The surface that the binder covered on its target, a cyclase from Actinomycetes, had two main parts: a helical face rich in charged side chains, and an adjoining loop that offered prolines and exposed backbone groups. The binder was a helical minibinder of 78 residues.

Target sequence: MRRTLIVARMNAEDSADVARIFADSDATELPRMIGVDRRTLFRFHGLYFHLVEADADITGDLYKARSHPLYQDINERLAEFISPFDPGWREPKDAMAETFYSWSAT

Starting binder sequence: MTKAELREEIALSRIRFRRNRRRYQEMFRDVRRLIRNAASEESRRKFQQMYRNLELNFQEFQQLYRKRQRKLRRELAQ

This is the structural model for those sequences.
């Protein structure tokens, strides 16, 4: 299993709207196109954390999906709520957290 | 959506846009300060590149907002 953690800015009061936007999108074929198995959203003091779990690294399929209407639709809807953490952000990979430790009980 | 829900969404979208525009204004101010206070020419060039990237981010944010507004208003007119 591969985990991708995306970090951005979001007002805490917007989390219900963001969840609804993702619920609408997750009902389409978009998660399957990117290879997403699980999506979990967290909020903390104006921060937004987006955990994606998949069988393989989703980066390649995510980048291919950027031109697809379904991706563009959710991206447009999220723009009112989610903004870059890093002012220098240019592409999805720039918001992905770097893993620096892992452990499992099994 | 109903027409009432569309009218409400158009208004809310505008409020959210103004709120996020203020956040970008704060980021622009912060990056200008980093450029002004840079300890080396290397750091100054790095922060200047960050400023250019932020300009592009802001332009895209405005374009996405306009596109969202056009979609909502088209749906309302139907």
């Amino acid at each position: 299993m591969r985990r991708t953690l995306i970090v951005a800015r979001m007002n805490a009061e917007d989390s219900a709207d963001v969840a609804r936007i993702f619920a609408d999108s997750d009902a389409t074929e978009l998660p399957r196109m990117i290879g997403v198995d699980r999506r979990t959203l967290f909020r903390f003091h104006g921060l937004y954390f987006h955990l994606v779990e998949a069988d393989a690294d989703i980066t390649g399929d995510l980048y291919k999906a950027r031109s697809h209407p379904l991706y563009q639709d959710i991206n447009e809807r999220l723009a009112e709520f989610i903004s870059p953490f890093d002012p220098g952000w240019r592409e999805p990979k720039d918001a992905m957290a770097e893993t620096f430790y892992s452990w499992s009980a099994t | 959506m109903t027409k009432a829900e569309l009218r409400e969404e158009i208004a809310l979208s505008r409020i959210r846009f103004r709120r996020n525009r203020r956040r970008y204004q704060e980021m622009f101010r912060d990056v200008r300060r980093l450029i002004r206070n840079a300890a080396s020419e290397e750091s100054r060039r790095k922060f200047q590149q960050m400023y250019r990237n932020l300009e592009l981010n802001f332009q895209e944010f405005q374009q996405l907002y306009r596109k969202r507004q056009r979609k909502l208003r088209r749906e309302l007119a139907q």

In the starting complex, the binder's first helix ran from the target's Asp17, Glu80 and Phe81 past Asn11 to Pro87. Its second helix lay against the target loop from Pro87 to Arg90 and continued to Glu76 and Ala79. All structures were predicted, and effects on binding were computed from their interfaces rather than measured. Each variant was made from, and compared with, the best design so far, called the baseline.

## Variant 1: position 56

The replacement of leucine 56 to tryptophan, in the binder's second helix, was predicted to be tolerated, and the baseline was unchanged. Leu56 had rested against the target's Arg90, whereas the larger indole found no stable partner. The binder's Asn57 also lost its hydrogen bond to Arg90, which suggested that neither contact with this arginine was essential.

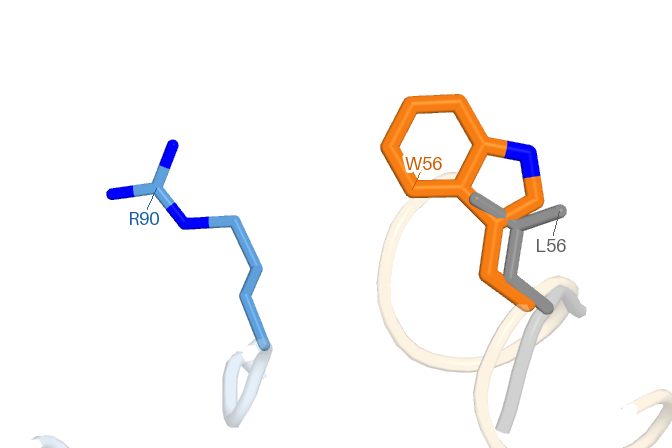
Leucine 56 to tryptophan beside Arg90, with the old side chain in gray, the new one in orange and the target in blue. Only one of the repeated predictions is pictured each time, with dashes for its possible hydrogen bonds; a bond that most other predictions lack is treated as absent in the text.

## Variant 2: position 68

Changing arginine 68 to asparagine gave a variant that scored below the baseline. It removed a positive charge from beside the target's Arg77, which might have seemed helpful, but Asn68 only grazed the target's Glu80, and the binder's Lys71 lost its salt bridge to Glu76. That loss may have outweighed any relief from repulsion.

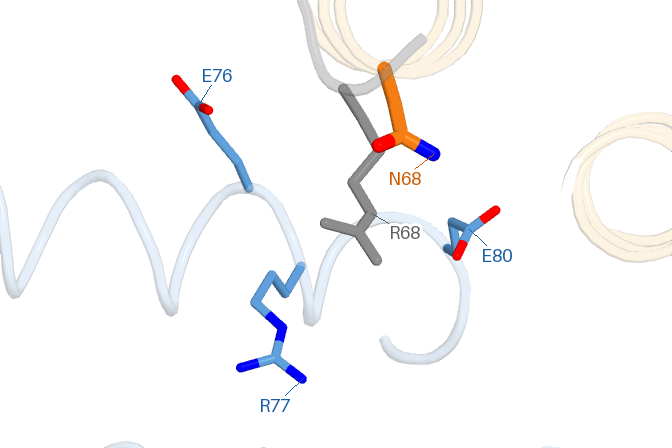
Arginine 68 to asparagine, with target residues Glu76, Arg77 and Glu80.

## Variant 3: positions 50 and 56

Together, methionine 50 to asparagine and leucine 56 to aspartate were predicted to be damaging. Met50 had packed against the target's Pro87, while the polar Asn50 lay against Gly88 instead. Asp56 made no lasting contact with the target's Arg90 despite their opposite charges, and the binder's Asn57 lost hydrogen bonds to Arg90 and the Pro87 backbone. A looser hold on the loop was a plausible cause, although neither replacement was tested alone.

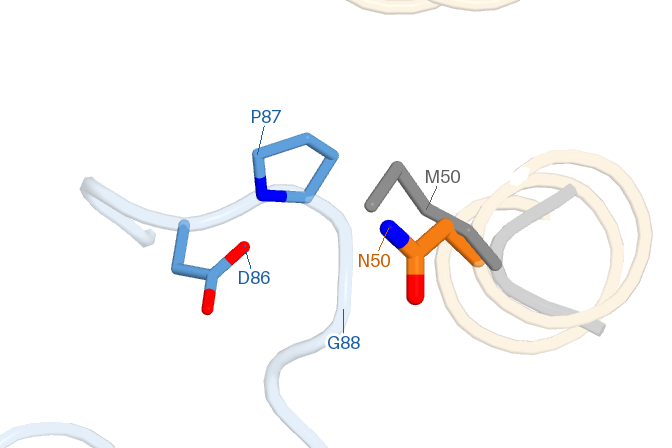
Methionine 50 to asparagine, near the target's Asp86, Pro87 and Gly88.

## Variant 4: positions 16 and 24

A first-helix variant combining arginine 16 to serine with tyrosine 24 to tryptophan scored below the baseline. Ser16 still touched the target's Glu80 and Phe81 but could not form the arginine's salt bridges to Asp17 and Glu80. Trp24 packed against the target's Ser83 and Pro84, which Tyr24 had only brushed. The added packing brought no net benefit, and the cost could not be assigned to either replacement.

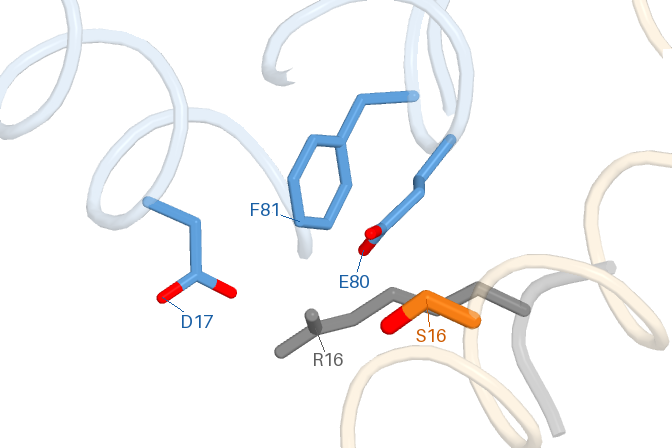
Arginine 16 to serine, with the target's Asp17, Glu80 and Phe81.

## Variant 5: positions 9 and 50

Pairing glutamate 9 to methionine with methionine 50 to isoleucine was predicted to be damaging. Met9 removed a negative charge near the target's Glu80 but made no steady contact of its own, and Ile50 still met the target's Pro87. The contacts did not explain the decline, although a branched isoleucine might fit the proline less well than a flexible methionine.

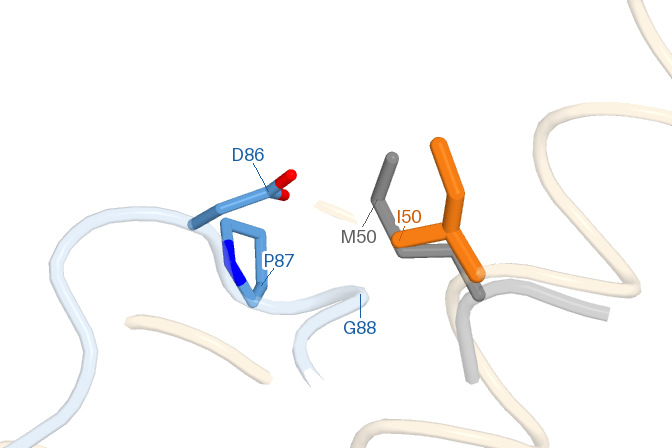
Methionine 50 to isoleucine, beside target residues Asp86, Pro87 and Gly88.

## Variant 6: position 23

With the replacement of arginine 23 to tyrosine, the design scored level with the baseline and was not retained. Arg23 had hydrogen bonded to the target's Asn11 and Ser83. Tyr23 gave up those bonds but kept the packing against Arg9, lay against Ser83 and bonded to the Pro84 backbone, while the binder's Tyr24 settled onto Pro84. The gains and losses appeared to balance.

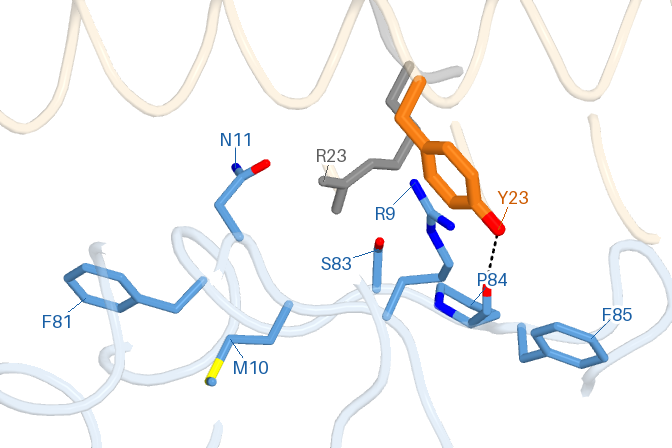
Arginine 23 to tyrosine, among target residues including Arg9, Asn11, Ser83 and Pro84.

## Variant 7: positions 16 and 57

The combination of arginine 16 to asparagine and asparagine 57 to tryptophan scored far below the baseline. The binder could not be placed reliably, so its new contacts were unknown. Previously, Arg16 had formed salt bridges with the target's Asp17 and Glu80, and Asn57 had bonded to Arg90 and the backbone of Pro87 and Trp89. A bulky indole cannot reproduce a small amide's pairing of donor and acceptor, which offered one explanation, though the two effects were not separated.

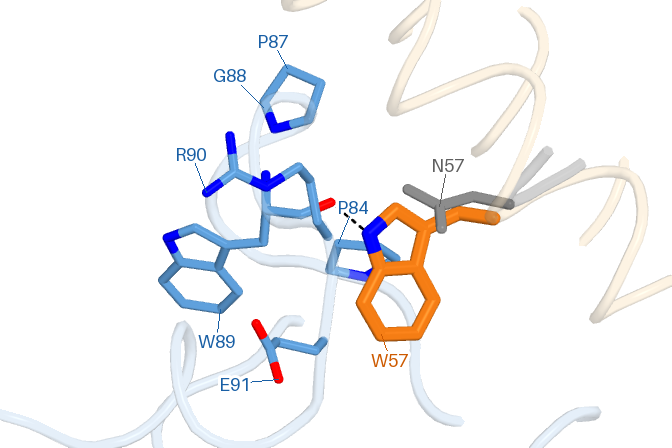
Asparagine 57 to tryptophan, with target residues including Pro87, Gly88, Trp89 and Arg90.

## Variant 8: position 56

Changing leucine 56 to valine was predicted to be tolerated, leaving the baseline in place. The smaller hydrophobic side chain still reached the target's Arg90, and the binder's Glu60 gained a salt bridge to the same residue. As with tryptophan here, altered contacts to Arg90 seemed to matter little.

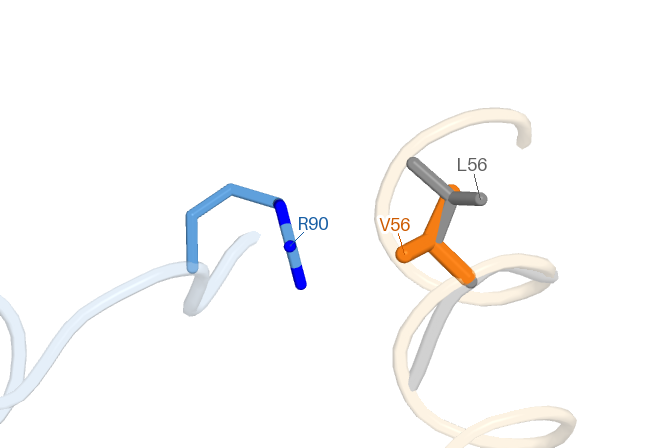
Leucine 56 to valine, next to the target's Arg90.

## Variant 9: position 67

The variant carrying lysine 67 to leucine scored about the same as the baseline and was set aside. Leu67 preserved the packing against the target's Glu76 without the salt bridge, and the binder's Tyr24 gained contact with Pro84. The ion pair may have contributed little, as is common where water competes for charged groups.

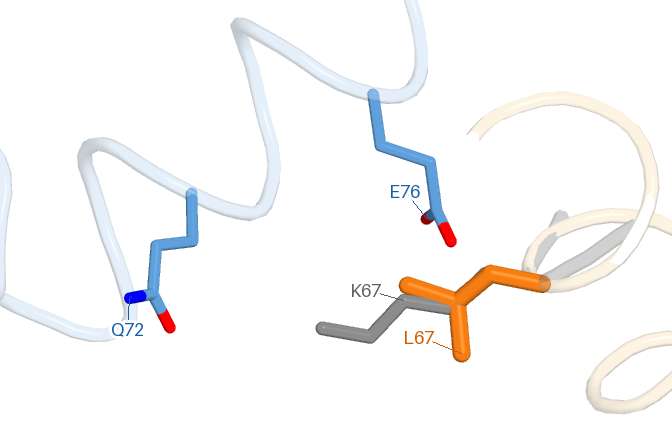
Lysine 67 to leucine, with the target's Gln72 and Glu76.

## Variant 10: positions 16 and 65

Introduced together, arginine 16 to glycine and tyrosine 65 to histidine were predicted to be advantageous, and both entered the baseline. Gly16 surrendered the salt bridges to the target's Asp17 and Glu80 and scarcely reached Glu80 or Phe81. On the second helix, His65 formed a hydrogen bond to Glu80, where Tyr65 had lacked a steady partner.

Other binder residues adjusted. Glu9 no longer sat near the like charge of Glu80 and instead paired with the target's Arg20 and Arg77. Asn20 exchanged a bond to the Glu80 backbone for packing against that residue, and Arg23 lost its bond to Ser83. Better charge matching may have underlain the gain, but neither replacement could be credited alone.

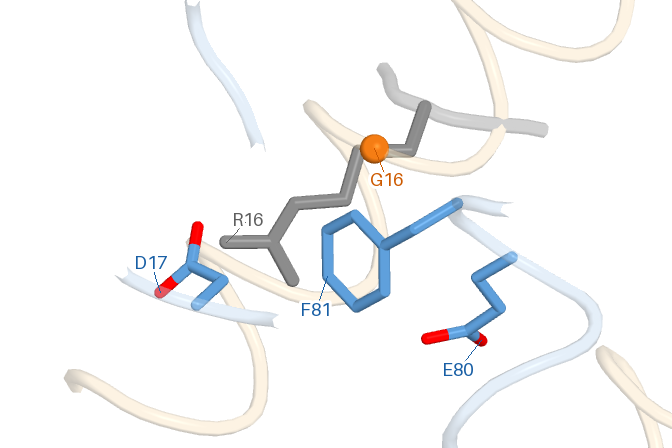
Arginine 16 to glycine, near target residues Asp17, Glu80 and Phe81.

## Variant 11: position 67

On the new baseline, lysine 67 to arginine was predicted to be tolerated and was not adopted. Arg67 lay against the target's Glu76 without forming the salt bridge. The binder's Arg23 and Arg68 gained packing against Arg9 and Glu76, respectively, with no evident net benefit.

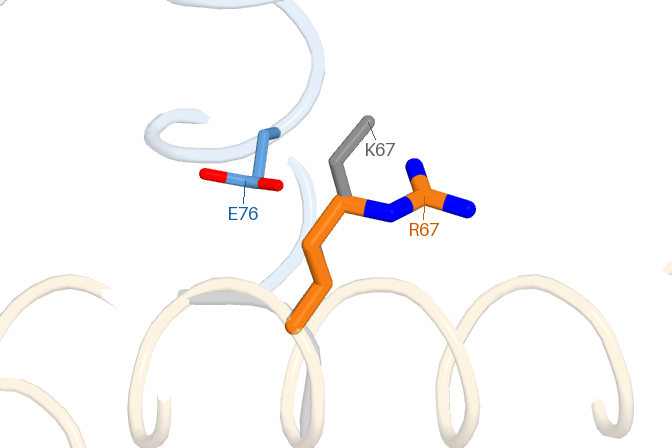
Lysine 67 to arginine, beside the target's Glu76.

## Variant 12: positions 20 and 64

Asparagine 20 to glutamine, combined with leucine 64 to histidine, was predicted to be severely damaging. Gln20 kept the bonds to the target backbone at Ala79 and Ile82, and the packing against Glu80 and Phe81, but lost a hydrogen bond to Ser83. His64 touched the target's Glu76 and Ala79, as leucine had. The binder's Tyr24 and Met27 lost contact with Pro84 and Arg9, respectively, while its Glu60 paired with Arg90.

These modest shifts did not fully explain so large a decline. The longer amide may have strained a close fit, or the polar imidazole may have suited the alanine surface poorly.

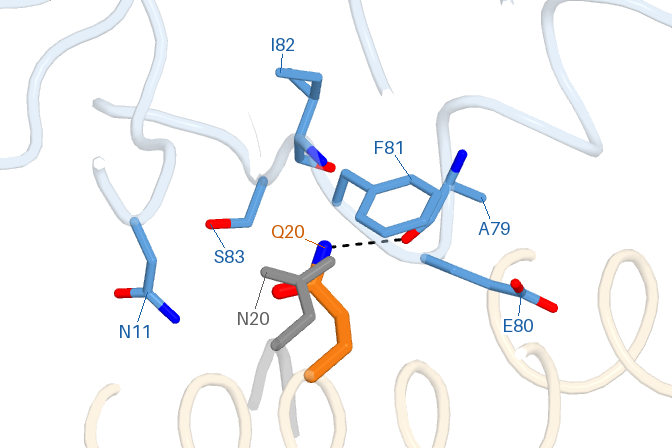
Asparagine 20 to glutamine, with the target's Asn11 and Ala79 through Ser83.

## Variant 13: position 12

The replacement of leucine 12 to isoleucine scored above the baseline and was carried forward. From the first helix, Leu12 had only skimmed the target's Asp17, Arg20 and Phe81, whereas Ile12 packed against Phe81. Branching closer to the backbone probably presented a better hydrophobic surface to the aromatic ring. The gain came even though the binder's Glu9 lost its salt bridge to Arg77.

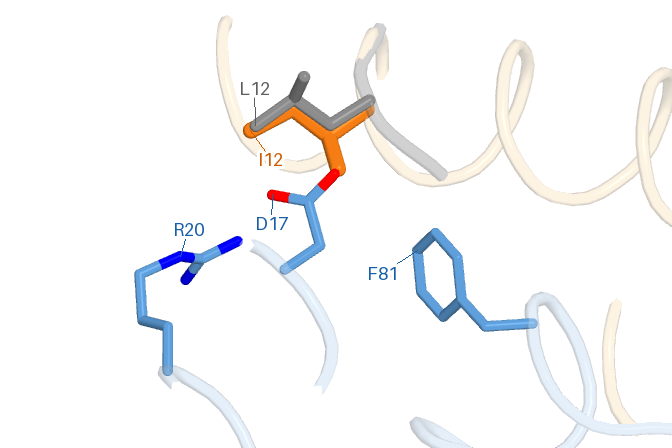
Leucine 12 to isoleucine, with target residues Asp17, Arg20 and Phe81.

## Variant 14: positions 17 and 45

A variant with phenylalanine 17 to methionine and arginine 45 to alanine scored below the updated baseline. Both side chains at position 17 made only marginal contact with the target's Glu80, and neither at position 45 engaged the target steadily. The contacts offered no explanation.

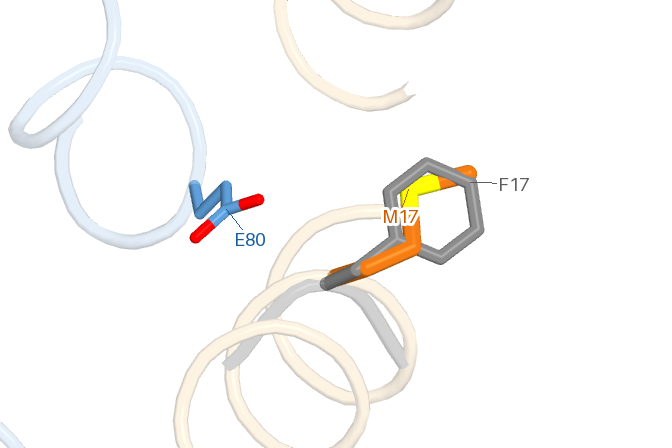
Phenylalanine 17 to methionine, near the target's Glu80.

## Variant 15: position 17

On its own, phenylalanine 17 to methionine was predicted to be damaging, so a decline did not require the replacement at position 45. Contact with the target's Glu80 remained slight. The binder's Arg23 lost its packing against Asn11, but the preceding variant had declined without that loss. The phenyl ring may instead have supported the binder's own structure.

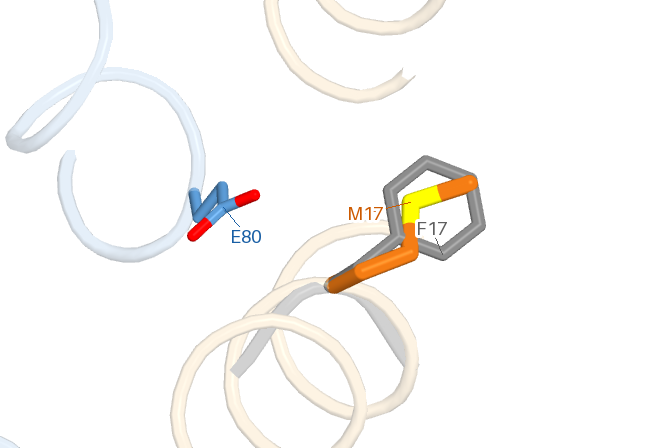
Phenylalanine 17 to methionine, with target residue Glu80.

## Variant 16: positions 17 and 67

When phenylalanine 17 to methionine was paired with lysine 67 to arginine, the design scored below the baseline. Arg67 retained both packing and the salt bridge with the target's Glu76. Met17 again hardly reached Glu80, and the binder's Arg23 again lost packing against Asn11. Given its effect alone, Met17 was the likelier cause.

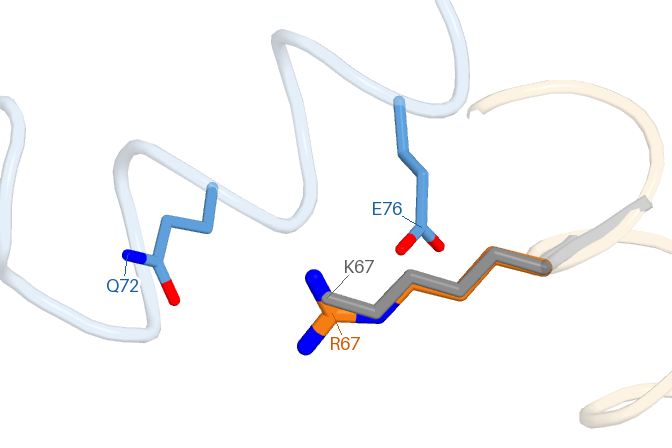
Lysine 67 to arginine, with the target's Gln72 and Glu76.

## Variant 17: position 67

Lysine 67 to arginine alone was predicted to be tolerated, and the baseline stood. Arginine reproduced the lysine's packing and salt bridge with the target's Glu76, as might be expected of another long, positive side chain. This supported attributing the preceding decline to Met17.

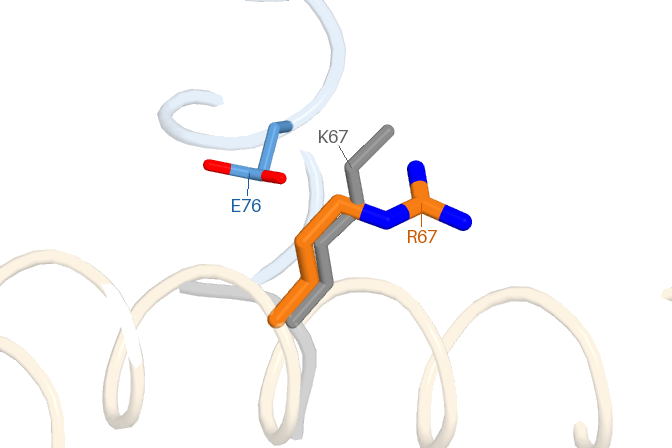
Lysine 67 to arginine, next to target residue Glu76.

## The final design and the target's preferences

The best design was variant 13, which carried leucine 12 to isoleucine, arginine 16 to glycine and tyrosine 65 to histidine. It scored far above the starting design, and its interface was predicted with confidence.

Final binder sequence: MTKAELREEIAISRIGFRRNRRRYQEMFRDVRRLIRNAASEESRRKFQQMYRNLELNFQEFQQLHRKRQRKLRRELAQ

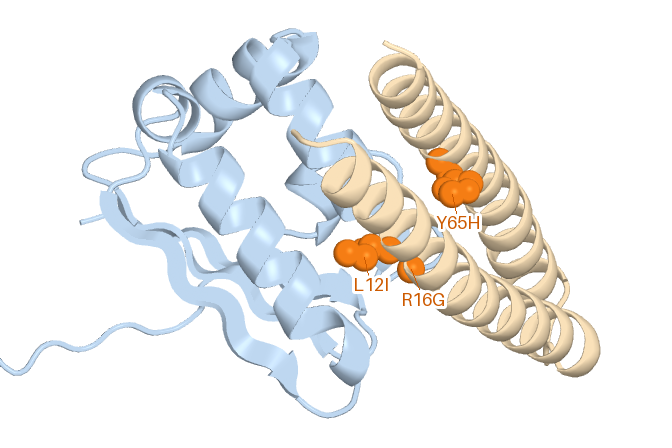
The whole final complex, with the target in pale blue, the binder in pale orange and the side chains that differ from the start as orange spheres.

On the target's helical face, the predictions favored a binder with a branched hydrophobic residue, Ile12, against Phe81, and an acidic Glu9 near Arg20. They also favored Gly16 and His65 as a pair, with the histidine bonding to Glu80. The binder's short amide Asn20 bonded to the target backbone, and its nonpolar Leu64 covered Ala79.

At the target loop, the favored designs surrounded Pro87 with the binder's hydrophobic Met27, Val31, Met50 and Leu54, while its Asn53 and Asn57 bonded to the backbone from Pro87 to Trp89. Several of these residues were never varied, so their roles rested on the modelled contacts alone. There was latitude at binder position 23 for tyrosine, at 56 for valine or tryptophan, and at 67 for leucine or arginine.

The predictions disfavored methionine at binder position 17, asparagine at 68, serine 16 with tryptophan 24, and both pairs that replaced Met50. They weighed most heavily against the two pairs that enlarged Asn20 or Asn57, which suggested keeping compact amides where the binder meets the target's backbone.